# Nanobody variants against the C-type lectin domain of mouse macrophage mannose receptor 1

Target, a C-type lectin domain of mouse macrophage mannose receptor 1: KTSMCFKLYAKGKHEKKTWFESRDFCKAIGGELASIKSKDEQQVIWRLITSSGSYHELFWLGLTYGSPSEGFTWSDGSPVSYENWAYGEPNNYQNVEYCGELKGDPGMSWNDINCEHLNNWICQ

Starting nanobody (VHH), numbered sequentially along the chain: QLQLVESGGGLVQAGGSMRLSCAASGSISGYPMGWHRQAPGKQRELVAAINNGYTYYDDSVKGRFTISRDNTKNTVYLQMNSLKVEDTAVYYCARLGPYGRGGNYWGQGTQVTVSS

Structure prediction before any mutation:
């Protein structure tokens, strides 16, 4: 497994998507919502954010809350082992449709939020 | 090498319908397929995509265009309804490659012209 290729979708207000719409978009073009499974992958995405001028933007990742027993998982079906949650996150993990977003700043921290929020997104 | 050949384009009046076909020289089963278009002076843009039951439509065509496929005939379709002059473009069928890795296979394109 070599390094993953990622594509940022930083959109204007009316072109942003829910987590579900973003997932379906990525899958329709043969990809998936992005997972960040290592510090190296995090750094690749950071460089894309800086080179595209998307600093301070928020992006859907493939993070979704399945159940109390499973917690957050990646939309590709793999477990979440590498984590970069913001301090105090995740804080909405109980029994609701929560999804994970990435802050496009040097910390590259994750936050859980209602999956129906409209956001930018990242495919892999 | 895989070849994709589009057909079904031509001249149509606004409000009309047209169905594009894309015949592949080999199996397309299991591959994401898409239709792109390029209007004069514009960049080529993805119009619709289909993969494993998931579909995507550009906002400008959502509700008017339908992508479908028949894997037994190695063919992809684009049904275009309620056509507008703004839909005038060369339409390209593509087998989409892995994200960021290149490898799209493109057809030659078929012209669609929508007149008022």
């Amino acid at each position: 497994k070599t390094s993953m290729c990622f594509k940022l979708y930083a959109k204007g207000k009316h072109e942003k998507k829910t987590w579900f719409e973003s997932r379906d978009f990525c899958k329709a073009i043969g990809g998936e919502l992005a997972s960040i499974k290592s510090k190296d992958e995090q750094q690749v995405i950071w460089r894309l954010i800086t080179s595209s001028g998307s600093y301070h933007e928020l992006f859907w990742l493939g993070l979704t809350y399945g159940s109390p027993s499973e917690g957050f998982t990646w939309s590709d079906g793999s477990p979440v082992s590498y984590e970069n949650w913001a301090y105090g996150e995740p804080n909405n993990y109980q029994n609701v449709e929560y999804c994970g977003e990435l802050k496009g700043d040097p910390g590259m921290s994750w936050n859980d939020i209602n999956c129906e929020h409209l956001n930018n997104w990242i495919c892999q | 090498q895989l070849q994709l050949v589009e057909s079904g384009g031509g001249l149509v009046q606004a409000g009309g319908s047209m169905r594009l076909s894309c015949a592949a020289s080999g199996s397309i089963s299991g591959y994401p397929m898409g239709w792109h278009r390029q209007a004069p002076g514009k960049q080529r843009e993805l119009v619709a995509a289909i993969n494993n039951g998931y579909t995507y439509y550009d906002d400008s065509v959502k509700g008017r265009f339908t992508i479908s496929r028949d894997n037994t005939k190695n063919t992809v379709y684009l049904q275009m309804n309620s056509l507008k002059v703004e839909d005038t473009a060369v339409y390209y069928c593509a087998r989409l490659g892995p994200y960021g890795r290149g490898g799209n296979y493109w057809g030659q394109g078929t012209q669609v012209t929508v007149s008022s």

All structures and outcomes below were predicted computationally, and none has been tested by experiment.

## CDR2 and the target helix

The first variant, N51->W in the binder's CDR2, was strongly disfavored by the calculation relative to the starting design. N51 had hydrogen-bonded to the backbone of target K27 and rested against target A28, both in a helix. With tryptophan, the nanobody could not be placed reliably, perhaps because the bulky ring neither fitted so close to the helix nor reproduced the amide's bond.

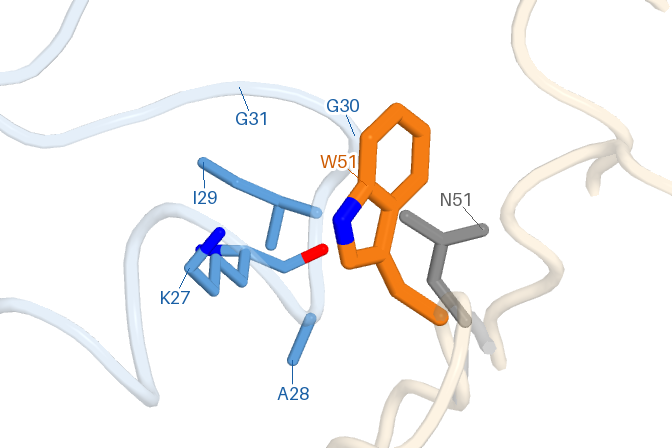
N51->W laid onto the earlier pose, with the old side chain in gray, the new one in orange and target residues K27 to G31 in blue. Only one of the repeated predictions is pictured each time, with dashes for its possible hydrogen bonds; the text goes by what most predictions agree on, which may be fewer bonds.

Changing two CDR2 tyrosines together, Y54->F and Y56->I, came out far behind in the prediction. Y54 had lain across target D24, K27 and A28, and Y56 against target F25. The variant had no dependable binding mode, which suggested that hydrophobic character alone was insufficient, although the lost hydroxyl at 54 could not be separated from the lost ring at 56.

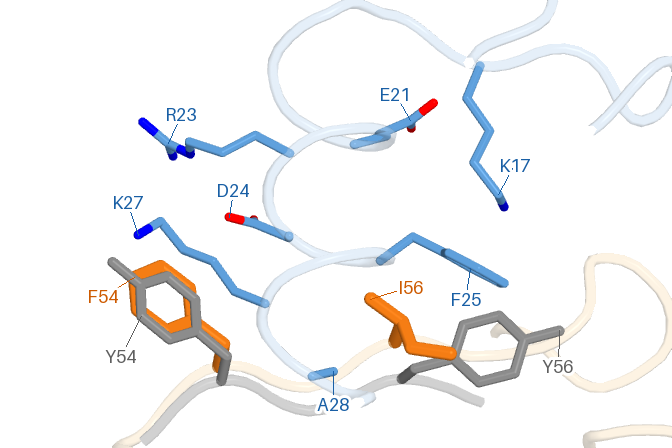
Y54->F and Y56->I beside target D24, F25, K27 and A28.

The calculation also heavily disfavored Y54->R with Y56->K. Flexible, positive side chains replaced the rings that had covered the helix, and no clear complex emerged. Target D24 offered a possible salt bridge, but the loss of flat aromatic surface and the nearby charge of target K27 may have mattered more.

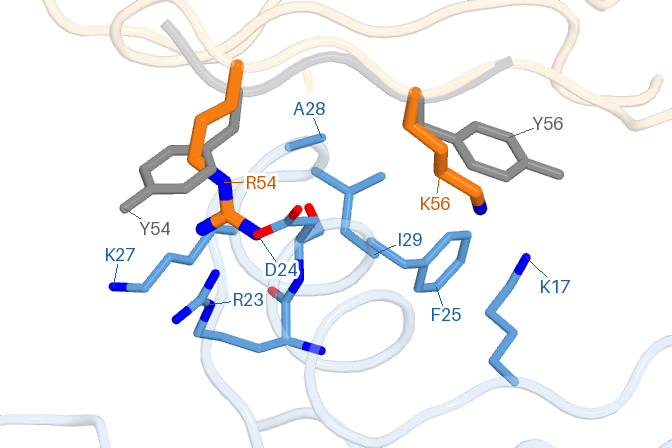
Y54->R and Y56->K laid onto the earlier pose, near target D24, F25, K27 and A28.

A variant combining A49->Q and N51->D came out behind the starting design. Both original CDR2 residues had touched target A28, and the placement of their replacements was uncertain. Glutamine may have crowded a space suited to alanine, while aspartate, though shaped like asparagine, carries a charge and cannot donate a side-chain hydrogen bond.

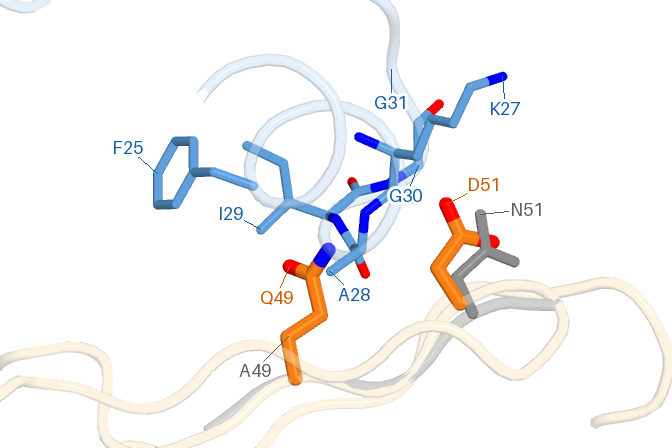
A49->Q and N51->D superposed on the earlier pose, around target F25, K27 and A28.

The pair I50->L and N51->G was disfavored as well. Binder I50 had only grazed target A28, so removal of the N51 side chain and its bond to target K27 seemed the likelier cause. The changes were not tried separately, however, and there was no trustworthy arrangement to inspect.

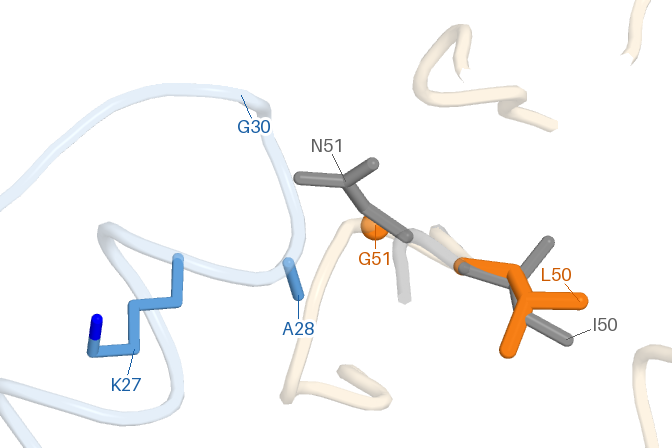
I50->L and N51->G laid onto the earlier pose, with target K27, A28 and G30.

On its own, Y54->L put the design far behind in the prediction. The contacts with target D24, K27 and A28 gave way to an unresolved interface. This single change showed that position 54 mattered in itself, plausibly because a branched leucine lacks the reach, flat face and polar tip that tyrosine presents to the helix.

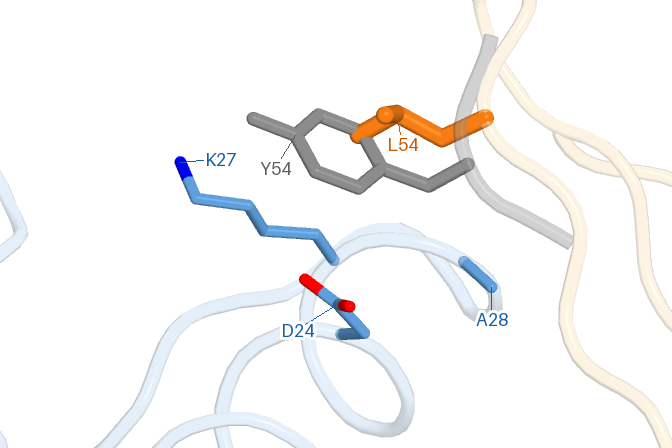
Y54->L next to target D24, K27 and A28.

## CDR1 and CDR3 at the helix end and neighboring strands

In CDR3, L96->D was disfavored by the calculation. L96 had made a hydrophobic contact with target I29, and the aspartate variant found no well-defined position on the target. Burying a carboxylate against isoleucine would be expected to strip away its water without supplying a polar partner.

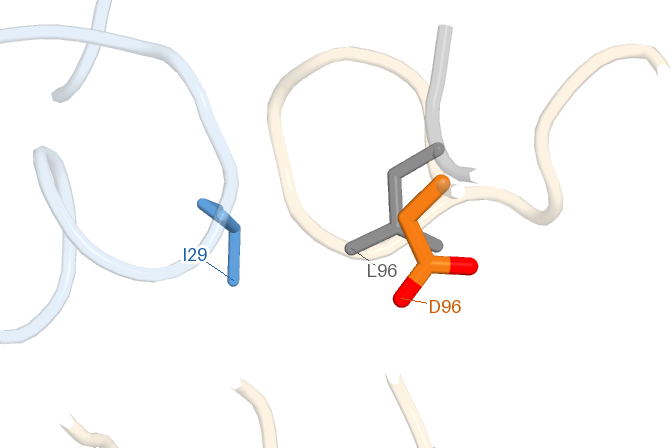
L96->D opposite target I29.

Pairing P32->Q in CDR1 with Y99->E in CDR3 left the variant far behind, and the starting design remained the running best. P32 had sat against target I29 and G30, while Y99 had spanned target F6, K7, I29, C123 and Q124. The new complex was too uncertain to interpret, but either polar replacement may have been a poor match for the nonpolar surface around target I29.

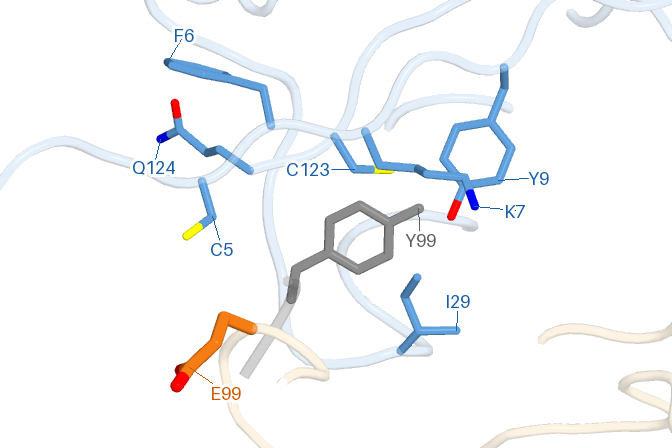
Y99->E laid onto the earlier pose, among target F6, K7, I29, C123 and Q124.

The CDR3 changes Y99->H and R101->M came out ahead in the prediction, and both were carried forward. H99 kept the contacts with target I29, C123 and Q124, gave up those with F6 and K7, and added a hydrogen bond to the backbone of target Q124. R101 had touched target C5, whereas M101 had no consistent partner. The new bond or the removal of a positive charge near target K7 could have helped, but neither change could be credited alone.

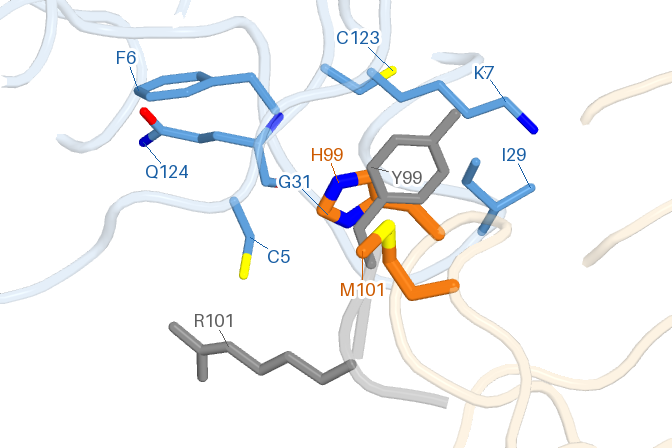
Y99->H and R101->M with target C5, F6, K7, I29, C123 and Q124.

Built on that design, P32->A with H99->G was favored by the calculation and became the running best. A32 stayed against target I29 but no longer reached G30. At binder position 99, the histidine's contacts and its bond to target Q124 were replaced by a hydrogen bond between the backbones of G99 and target I29. Glycine's small size and flexibility may have let the loop's main chain approach the helix end, although the share owed to A32 was unknown.

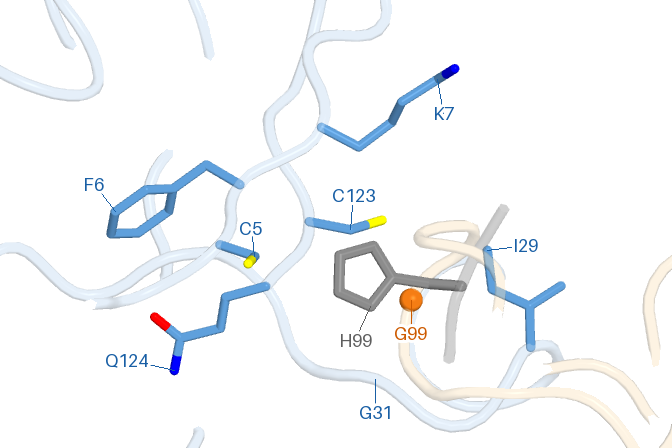
H99->G near target K7, I29, C123 and Q124.

The single change G103->A, further along CDR3, came out ahead and was kept in the new running best. Neither residue at this position made a lasting contact with the target, but binder M101 gained one with target K7. The effect therefore appeared indirect: alanine allows fewer backbone conformations than glycine and may have steadied the loop in a useful shape.

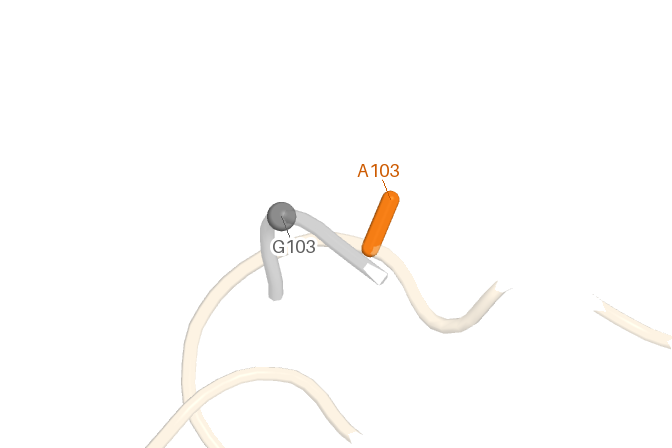
G103->A, with no target residue close enough to be drawn.

The calculation strongly disfavored the next variant, G99->R with M101->A. In the running best, the G99 backbone hydrogen-bonded to target Y9 and to the backbone of target I29, while M101 nestled against target C5, F6, K7 and Q124. R99 instead made a backbone bond with target G30, and A101 had no persistent contact. Arginine probably displaced the loop, and alanine was likely too short to cover the methionine's patch.

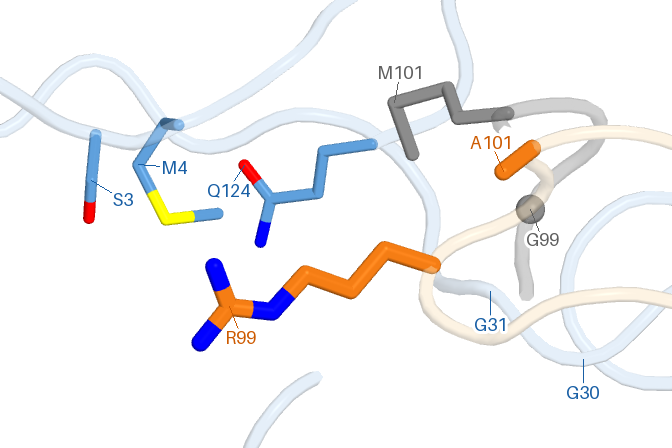
G99->R and M101->A, with the old binder laid onto the new pose, near target S3, M4, G30, G31 and Q124.

Together, A32->L and G99->P fell far behind in the prediction. Both positions had engaged target I29, and the variant could not be positioned with confidence. Proline has no backbone NH to donate and restricts the main chain, making it an unlikely substitute for a glycine that bonded through its backbone. Leucine at 32 may also have been too large.

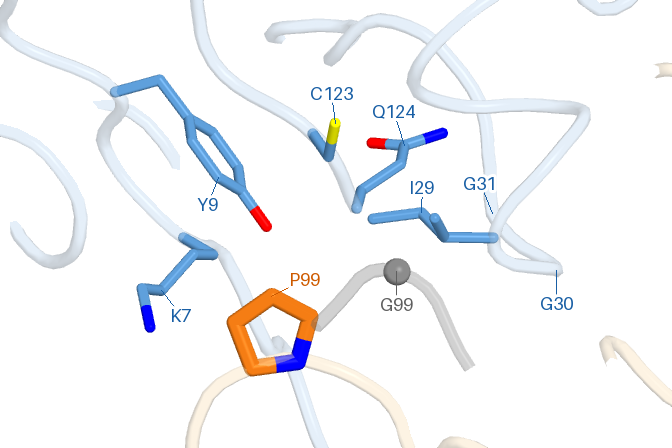
G99->P laid onto the earlier pose, with target K7, Y9, I29 and G30.

Restoring histidine alone, G99->H, was disfavored. The bonds to target Y9 and I29 were exchanged for a backbone bond with target G30, and binder M101 lost its contacts with target C5, F6 and K7. This variant isolated a preference for glycine over histidine in the running best, and suggested that a side chain at 99 could pull the nearby methionine out of place.

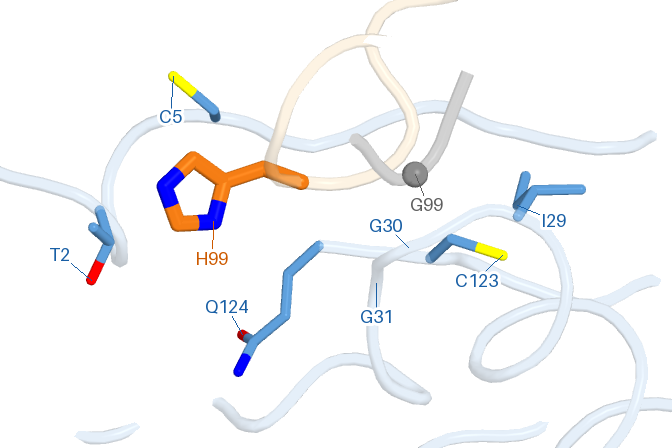
G99->H beside target C5, I29, G30 and Q124.

## CDR2 and CDR3 across the site

Y56->R in CDR2, combined with G97->R in CDR3, came out far behind the running best. Y56 had leaned on target F25, while G97 had only brushed target I29. No reliable complex was obtained, so the loss of the aromatic pairing and the addition of bulk and charge to CDR3 both remained possible causes.

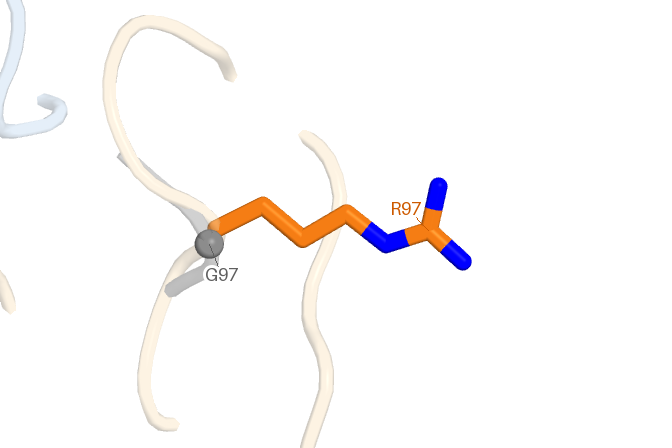
G97->R laid onto the earlier pose, with no target residue near enough to be drawn.

The combination of G99->H and M101->R was disfavored by a wide margin. H99 touched target Q124 and bonded to its backbone, replacing the glycine's bonds to target Y9 and I29. Of the methionine's patch, R101 reached only target C5. Since G99->H alone had cost less, methionine appeared preferable to arginine at 101, perhaps because an uncharged chain better suits target F6 and K7.

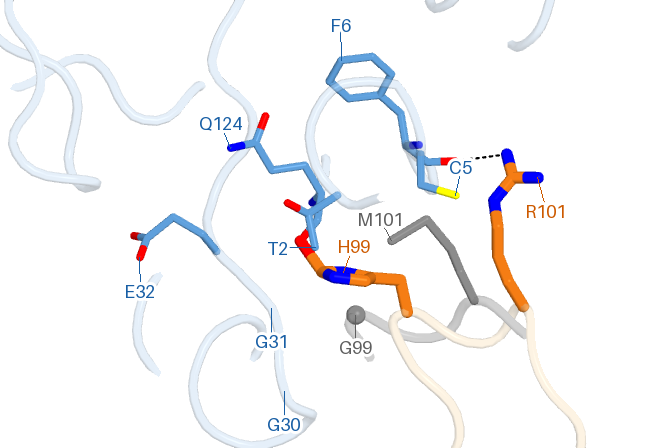
G99->H and M101->R with target C5, F6, G30 and Q124.

With G53->R in CDR2 and M101->L in CDR3, the design again came out far behind. G53 had made no regular contact, M101 had covered target C5, F6, K7 and Q124, and the variant's placement was unresolved. Branched leucine may have fitted that patch less well than flexible methionine, but arginine could equally have distorted the CDR2 turn beside binder Y54.

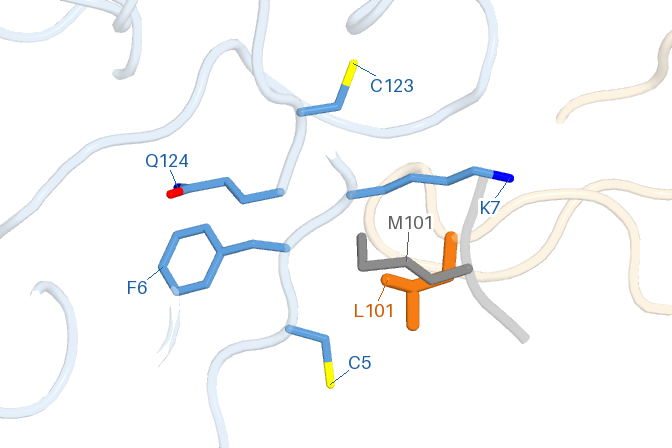
M101->L near target C5, F6, K7, C123 and Q124.

The calculation strongly disfavored Y56->R with L96->N. The original residues had met target F25 and I29, respectively, and no convincing interface formed without them. Both changes put polar groups opposite hydrophobic side chains, a likely mismatch that agreed with the earlier variants at these positions.

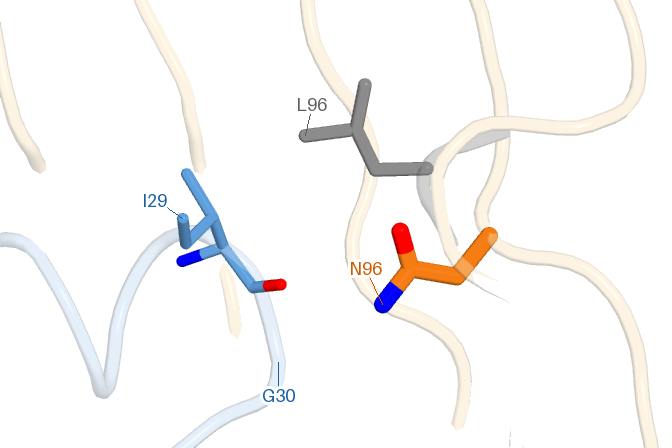
L96->N superposed on the earlier pose, beside target I29 and G30.

## The whole interface

The best design overall carried P32->A, Y99->G, R101->M and G103->A. It came out far ahead of the starting nanobody in the prediction, and its modelled interface was moderately confident.

Final sequence: QLQLVESGGGLVQAGGSMRLSCAASGSISGYAMGWHRQAPGKQRELVAAINNGYTYYDDSVKGRFTISRDNTKNTVYLQMNSLKVEDTAVYYCARLGPGGMGANYWGQGTQVTVSS

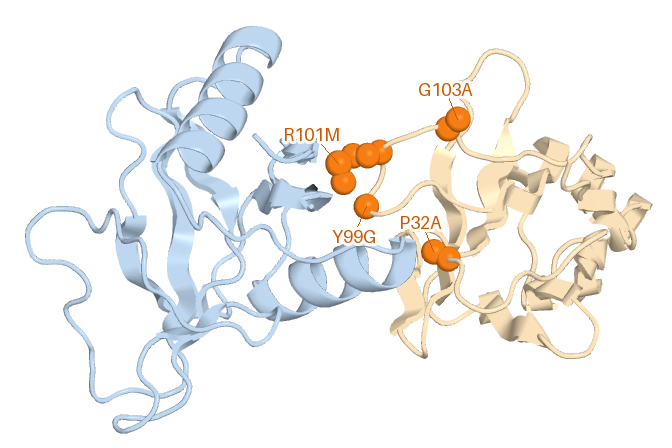
The whole final complex, with the target in pale blue, the binder in pale orange and the side chains that differ from the start as orange spheres.

Along the target helix, the predictions favored the original CDR2: a small A49 against target A28, an N51 amide bonded to the backbone of target K27, Y54 across target D24, K27 and A28, and Y56 against target F25. Around target I29, they favored nonpolar side chains, with leucine at binder position 96 and alanine accommodated at 32. Single changes supported the choices at 51, 54 and 96, while those at 32, 49 and 56 rested on paired changes.

In CDR3, the predictions favored glycine at 99 for backbone bonds to target Y9 and I29, a flexible, uncharged methionine at 101 over target C5, F6, K7 and Q124, and alanine at 103, which probably helped shape the loop. They argued against bulk at binder positions 51 and 99, replacement of the CDR2 tyrosines at 54 and 56, and charged or strongly polar side chains facing target F25 and I29.